# Editing a helical minibinder against an mRNA interferase

The binder covered a surface of β-strands and adjoining loops on an mRNA interferase from the Parcubacteria group, where aromatic and aliphatic side chains lie among charged and polar ones. The starting design, an 88-residue minibinder, met this surface mainly through its first two helices.

Target sequence: MYIPDQGDIIYFNFSPSVGREQKGVRPAMVISRDIFNQSSGLAVVCPITSKQKNYPFEVLVEADQIYGFALIDQARAIDYNAREFKFISRAGAALIEEIKAKFISIVS

Starting binder sequence: SRELIMRLRDVLNKVHAMAKTDKKIAREYQALLSLMDAVSDYEERIGGEDPEAVERAYEEMLDIAEAAANREPDAMERLQALKARLEQ

In silico complex, binder last:
Amino acid sequence: MYIPDQGDIIYFNFSPSVGREQKGVRPAMVISRDIFNQSSGLAVVCPITSKQKNYPFEVLVEADQIYGFALIDQARAIDYNAREFKFISRAGAALIEEIKAKFISIVS
Amino acid sequence: SRELIMRLRDVLNKVHAMAKTDKKIAREYQALLSLMDAVSDYEERIGGEDPEAVERAYEEMLDIAEAAANREPDAMERLQALKARLEQ
Repeated sequence: MYIPDQGDIIYFNFSPSVGREQKGVRPAMVISRDIFNQSSGLAVVCPITSKQKNYPFEVLVEADQIYGFALIDQARAIDYNAREFKFISRAGAALIEEIKAKFISIVS
Repeated sequence: SRELIMRLRDVLNKVHAMAKTDKKIAREYQALLSLMDAVSDYEERIGGEDPEAVERAYEEMLDIAEAAANREPDAMERLQALKARLEQ
């Protein structure tokens, strides 16, 4: 079985969800580490949109023919065994470090 | 439906793989990512009032993704038309 790893880019259906969180199918980046993912059964993911929205916490994603903007402030924990996801590609190390730095700046 | 979303993701991954060696398909794949945003925005606006319209939008998006995977010449035109309709 596939275990999500930090830097994986996946298709994920954010629907259905409770309340107003339905976002439909879109690419997302896994930001939590595989050790956490494996032990918890959860993965923290950020949605990727194709349009720049000029939010202060968006990060440009250019990886393996994928172009979009990761929305760091919309990170969400998902149960990847109960919810279906589909691997697309992996982000490069530089992009992973940029996203981590953005997350740290929010909470530090 | 769940089956529709599973098929869509499989076809999108096929198009993604083709995009690595085909510039026309690369443009179509990028446009499909943009269409996914439009469908998601549409679902957010309409889904409570008309869930069947959202299902039809996903079905049409799947048809377009399959057209791209089959190298049909009208895939981009159909994509742009659906996106425009959903965004009005």

All structures, and all gains, losses and ties described here, were computed rather than measured. Each candidate was made from the running best and compared with it.

## 1. R2S and I5V

In binder helix 1, R2 formed a salt bridge with target E84, and I5 rested on target V25. The predicted effect of R2S with I5V was positive. S2 made no steady contact, while the smaller V5 still reached target V25. The bridge thus appeared dispensable, although the contacts did not clearly explain the gain. Both edits were carried forward.

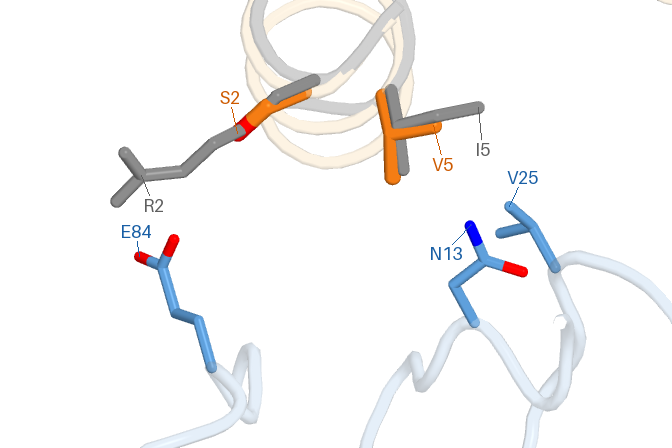
R2S and I5V near target N13, V25 and E84, with old side chains gray, new ones orange and target residues blue. These views use one predicted model apiece and draw its polar contacts as dashes; some don't hold up in repeat predictions, and the text doesn't count them.

## 2. M6E and V11T

These helix 1 edits replaced M6, which grazed target E84, and V11, which had no steady target contact. The modelled interface improved, and both were kept. T11 also lacked a partner, and E6 placed a negative charge near target E84, normally a liability, so the contacts left the improvement unexplained.

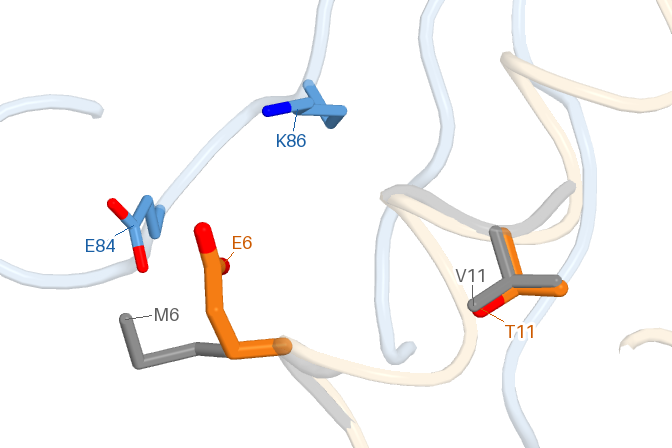
M6E and V11T, shown with target E84 and K86.

## 3. L12M and S40T

Binder L12 in helix 1 lay against target Y11, while S40 in helix 2 hydrogen-bonded to target Q22, R26 and the K23 backbone. With L12M and S40T, the candidate was expected to be a much weaker binder. M12 still touched Y11, but T40 retained only the bond to R26 and pressed against target K23 and G24. Its extra methyl group may have fitted this loop poorly, though neither edit was tested alone.

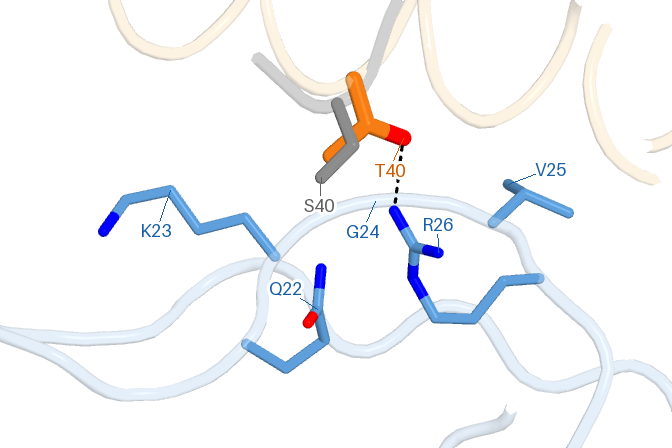
S40T beside target Q22, K23, G24, V25 and R26.

## 4. S34D

S34D altered a helix 2 residue that only brushed target S50. The predicted effect was neutral, and the edit was not kept. D34 hydrogen-bonded to S50 while binder S40 lost its bond to target Q22, possibly an even trade.

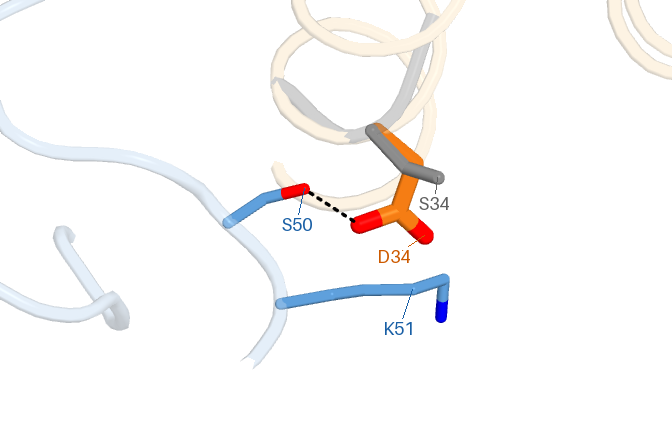
S34D near target S50 and K51.

## 5. R9F

R9, in binder helix 1, leaned on target Y11 and K86 and held target E84 through a salt bridge and a backbone hydrogen bond. R9F improved the modelled interface and entered the running best. The ring nestled among target Y11, F12, V25, E84, F85 and K86, and binder S2 gained a hydrogen bond to E84. Burying an aromatic ring in this partly hydrophobic hollow probably outweighed the lost polar contacts.

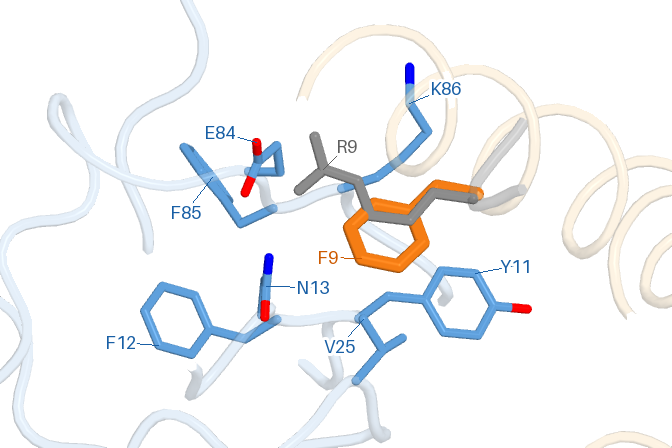
R9F among target Y11, F12, V25, E84, F85 and K86.

## 6. L8R, H16D and Y29F

In helix 1, L8 skimmed target V25, and H16 touched target I88 and hydrogen-bonded to the target D64 backbone. Y29 in helix 2 hydrogen-bonded to target Y11. Together, L8R, H16D and Y29F had a strongly negative predicted effect. The binder could not be placed reliably, so its new contacts were unknown. A charge near V25, an acid near D64 and the missing tyrosine hydroxyl were all plausible causes.

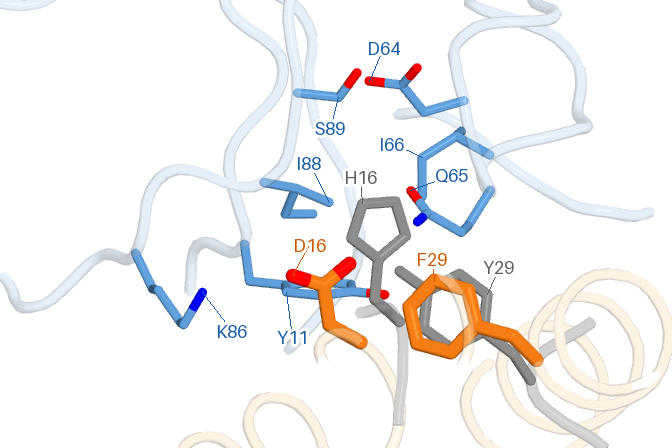
H16D and Y29F with target residues including Y11, D64 and I88.

## 7. N13L, H16D and E66Q

N13L replaced a helix 1 residue hydrogen-bonded to target Y11 and the F87 backbone, and H16D replaced the histidine contacting target D64 and I88. E66Q changed a helix 3 residue without a steady target contact. The modelled interface deteriorated. L13 touched target Y11 and K86 without hydrogen bonding, and D16 sat against target Q65, close to D64. Lost backbone bonds and repulsion between the acids probably contributed.

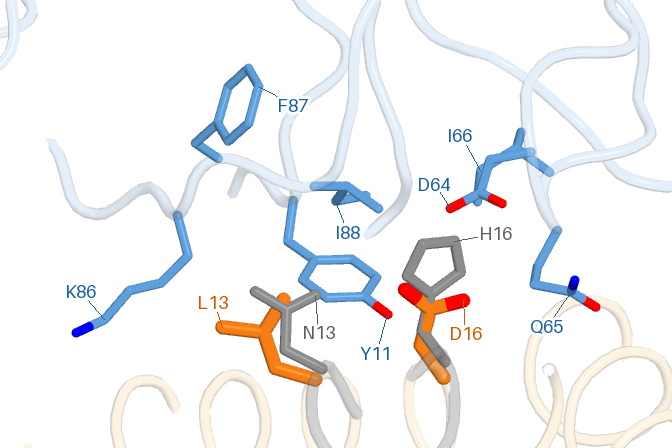
N13L and H16D near target Y11, D64, Q65, K86 and F87.

## 8. Y58I

From binder helix 3, Y58 lay against target V25 and hydrogen-bonded to its backbone. Y58I left predicted binding about the same and was not adopted. I58 had no steady target contact, while binder M36 gained one with target P27, suggesting that the tyrosine's contribution was small or readily offset.

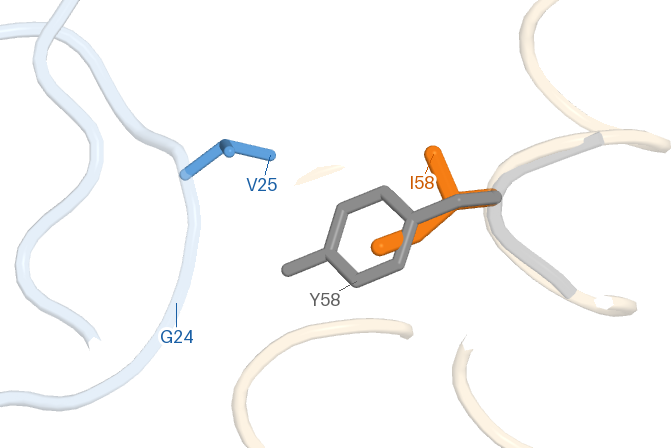
Y58I near target G24 and V25.

## 9. E43D

E43D shortened a helix 2 side chain that hydrogen-bonded to target S15. The candidate was expected to bind about as well as the running best, which stayed in place. D43 only grazed target S15 and K23, so the hydrogen bond seemed to matter little.

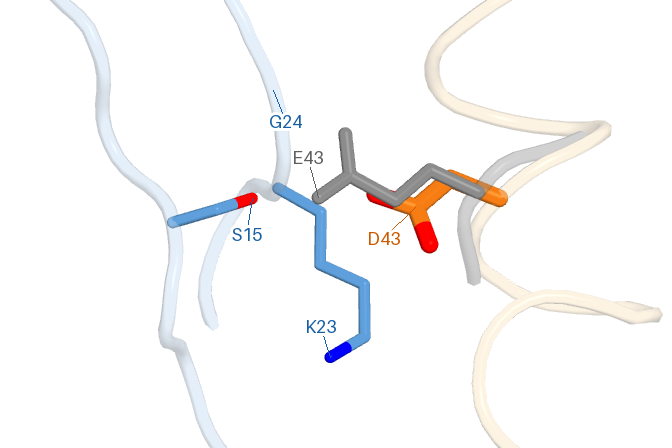
E43D beside target S15, K23 and G24.

## 10. S2M and F9W

In helix 1, S2 hydrogen-bonded to target E84, and F9 filled the hollow beside target Y11 and V25. The predicted effect of S2M with F9W was strongly negative. No reliable binding arrangement emerged. The larger indole may have crowded the hollow, but removal of the serine hydroxyl could also have mattered.

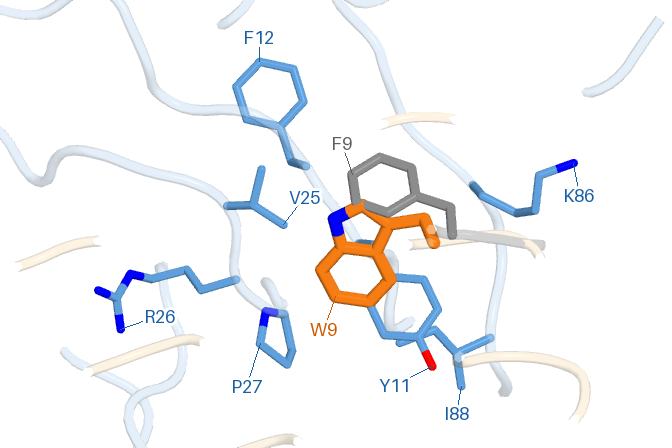
F9W, with the variant laid onto the earlier design's pose, near target Y11, F12, V25 and K86.

## 11. E44A

Binder E44 in helix 2 rested against target K23. E44A made no appreciable difference to predicted binding and was not retained. The alanine scarcely reached K23, which suggested that this contact was peripheral.

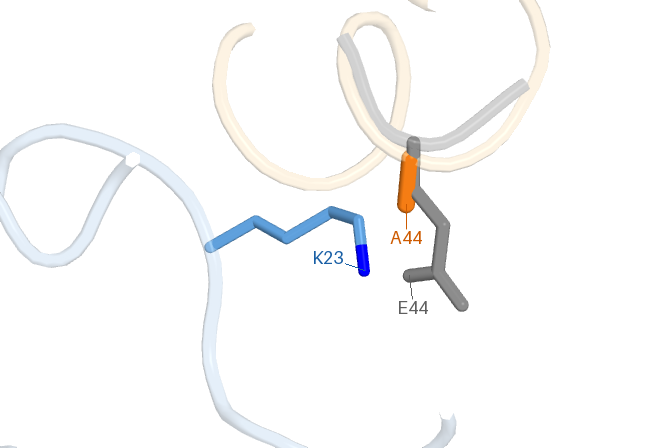
E44A next to target K23.

## 12. S2R and F9R

S2R and F9R restored the original helix 1 arginines in place of the serine bonded to target E84 and the ring in the hollow. The modelled interface deteriorated sharply. R9 recovered its salt bridge and backbone bond with E84 but lacked the ring's contacts with target F12, V25 and F85, and R2 found no steady partner. As in candidate 5, filling the hollow appeared more valuable than pairing charges at its rim.

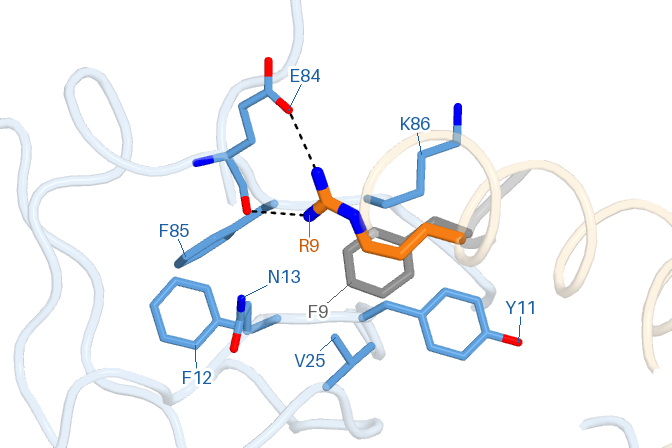
F9R among target Y11, F12, V25, E84, F85 and K86.

## 13. V5F, F9W and L33Y

In helix 1, V5 touched target V25 and E84 and F9 occupied the hollow. L33 in helix 2 lightly contacted target P27, S50, I66 and Y67. V5F, F9W and L33Y were expected to give a far weaker binder. W9 kept the phenylalanine's partners, F5 met V25, and Y33 met P27 and I66, but binder N13 and S40 lost hydrogen bonds to target Y11 and the V25 backbone, respectively. The combined bulk may have kept the helices from seating properly.

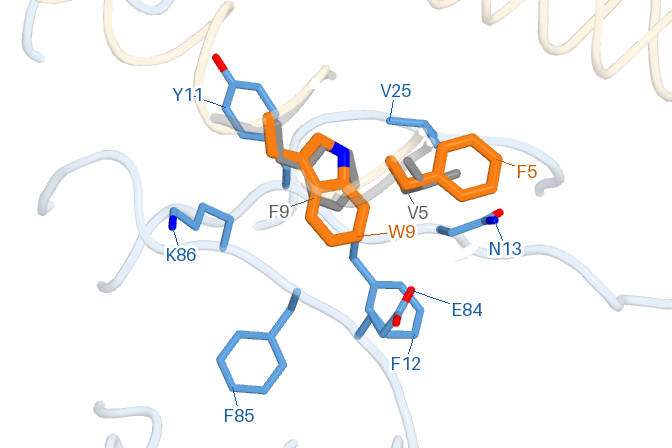
V5F and F9W near target Y11, F12, V25 and E84.

## 14. L33K and D41Y

These helix 2 edits replaced L33, loosely seated near target P27 and I66, and D41, which formed a salt bridge with target K51. The predicted effect was negative. K33 hydrogen-bonded to the target Q65 backbone, while Y41 made no steady contact. Either the lost bridge or a charge in fairly nonpolar surroundings could have been responsible.

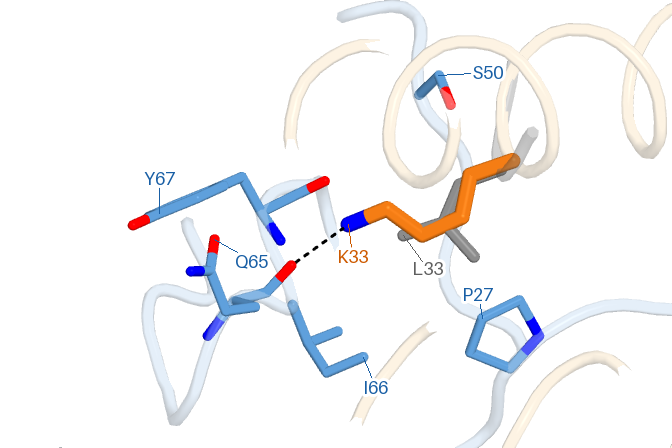
L33K among target P27, S50, Q65, I66 and Y67.

## 15. A19V and D37K

A19 in helix 1 just reached target Q65. D37 in helix 2 formed a salt bridge with target R26, touched target T49 and hydrogen-bonded to target S50. With A19V and D37K, the modelled interface deteriorated greatly. The binder shifted, leaving V19 without a partner and K37 beside target Y11, I66 and Y67. Charge reversal opposite R26 was the likelier cause, though it was not isolated.

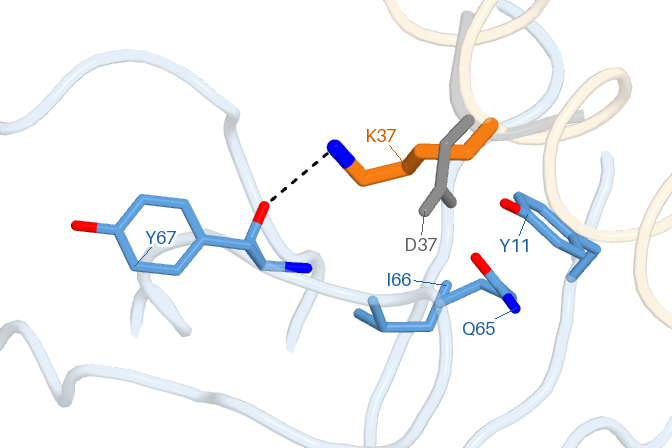
D37K, with the old binder laid onto the new pose, near target Y11, Q65, I66 and Y67.

## 16. H16E and L33E

H16E and L33E introduced acids where helix 1 met target D64 and I88 and where helix 2 skirted target P27 and I66. A much weaker binder was predicted. In a shifted pose, E16 formed a salt bridge with target K86 and E33 hydrogen-bonded to target Y11 and Q65, while binder F9 lost contact with target F12. The acids probably suited their original surroundings poorly, in line with the other candidates charged at these positions.

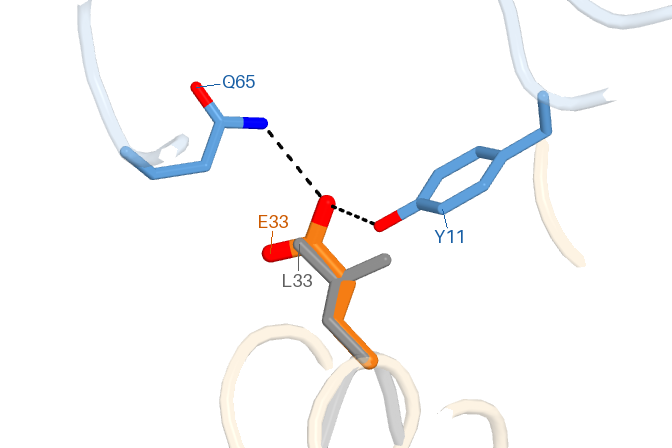
L33E, with the old binder laid onto the new pose, beside target Y11 and Q65.

## 17. Q30R, S34P and E43M

Along helix 2, Q30 lay against target Y67 and bonded to its backbone, S34 brushed target S50, and E43 hydrogen-bonded to target S15. With Q30R, S34P and E43M, the candidate was expected to be a stronger binder, and all were kept. R30 stayed against Y67, P34 settled on S50, and M43 lay along target K23 and G24. Closer packing may have outweighed the lost hydrogen bonds and proline's usual cost in a helix, but no single edit could be credited.

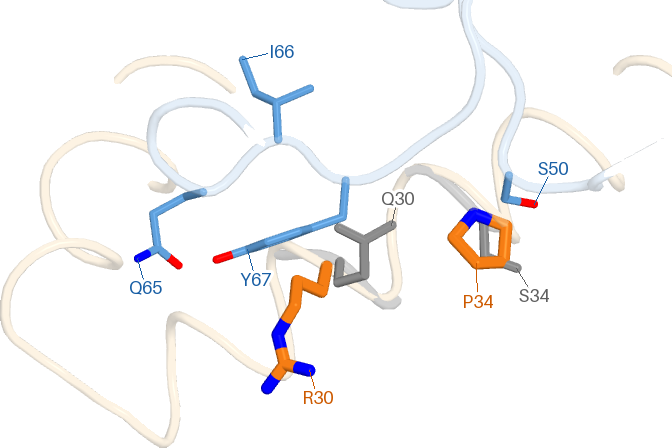
Q30R and S34P near target S50, Q65, I66 and Y67.

## The final design and the target's preferences

Candidate 17 was the overall best and was expected to be a far stronger binder than the starting design. It carried R2S, I5V, M6E, R9F, V11T, Q30R, S34P and E43M.

Final binder sequence: SSELVERLFDTLNKVHAMAKTDKKIAREYRALLPLMDAVSDYMERIGGEDPEAVERAYEEMLDIAEAAANREPDAMERLQALKARLEQ

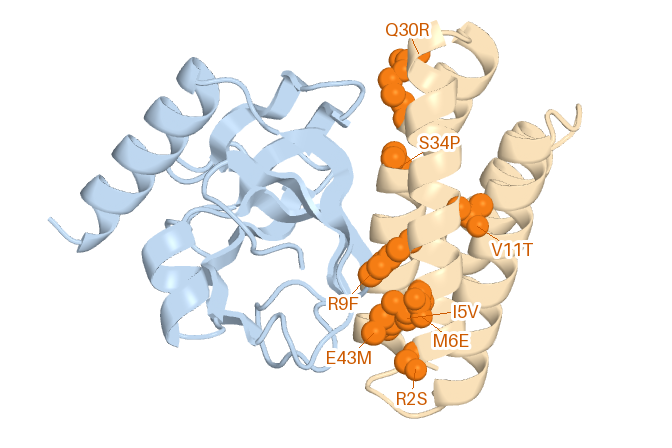
The final complex, with the target pale blue, the binder pale orange and side chains that differ from the start as orange spheres.

The predictions most clearly favored phenylalanine at binder position 9, in the hollow lined by target Y11, F12, V25 and E84 to K86. R9F was the only edit to help when tested alone, and both candidates with tryptophan there fared much worse, albeit alongside other edits.

Around this ring, combined edits suggested a preference for retaining the polar side chains that bonded to the target backbone: binder N13 to target F87, H16 to D64, S40 to K23 and D37 to S50. D37 also paired with target R26. Leucine at binder position 33 fared better than the bulkier or charged replacements, and R30, P34 and M43 were favored as a set. Binder positions 34, 43, 44 and 58 tolerated the substitutions tried.

The predictions disfavored candidates with an acid at binder position 16, a positive charge at 37, either charge at 33 or extra bulk around the hollow. Overall, they favored a well-fitted aromatic ring flanked by backbone hydrogen bonds, with an acid facing target R26.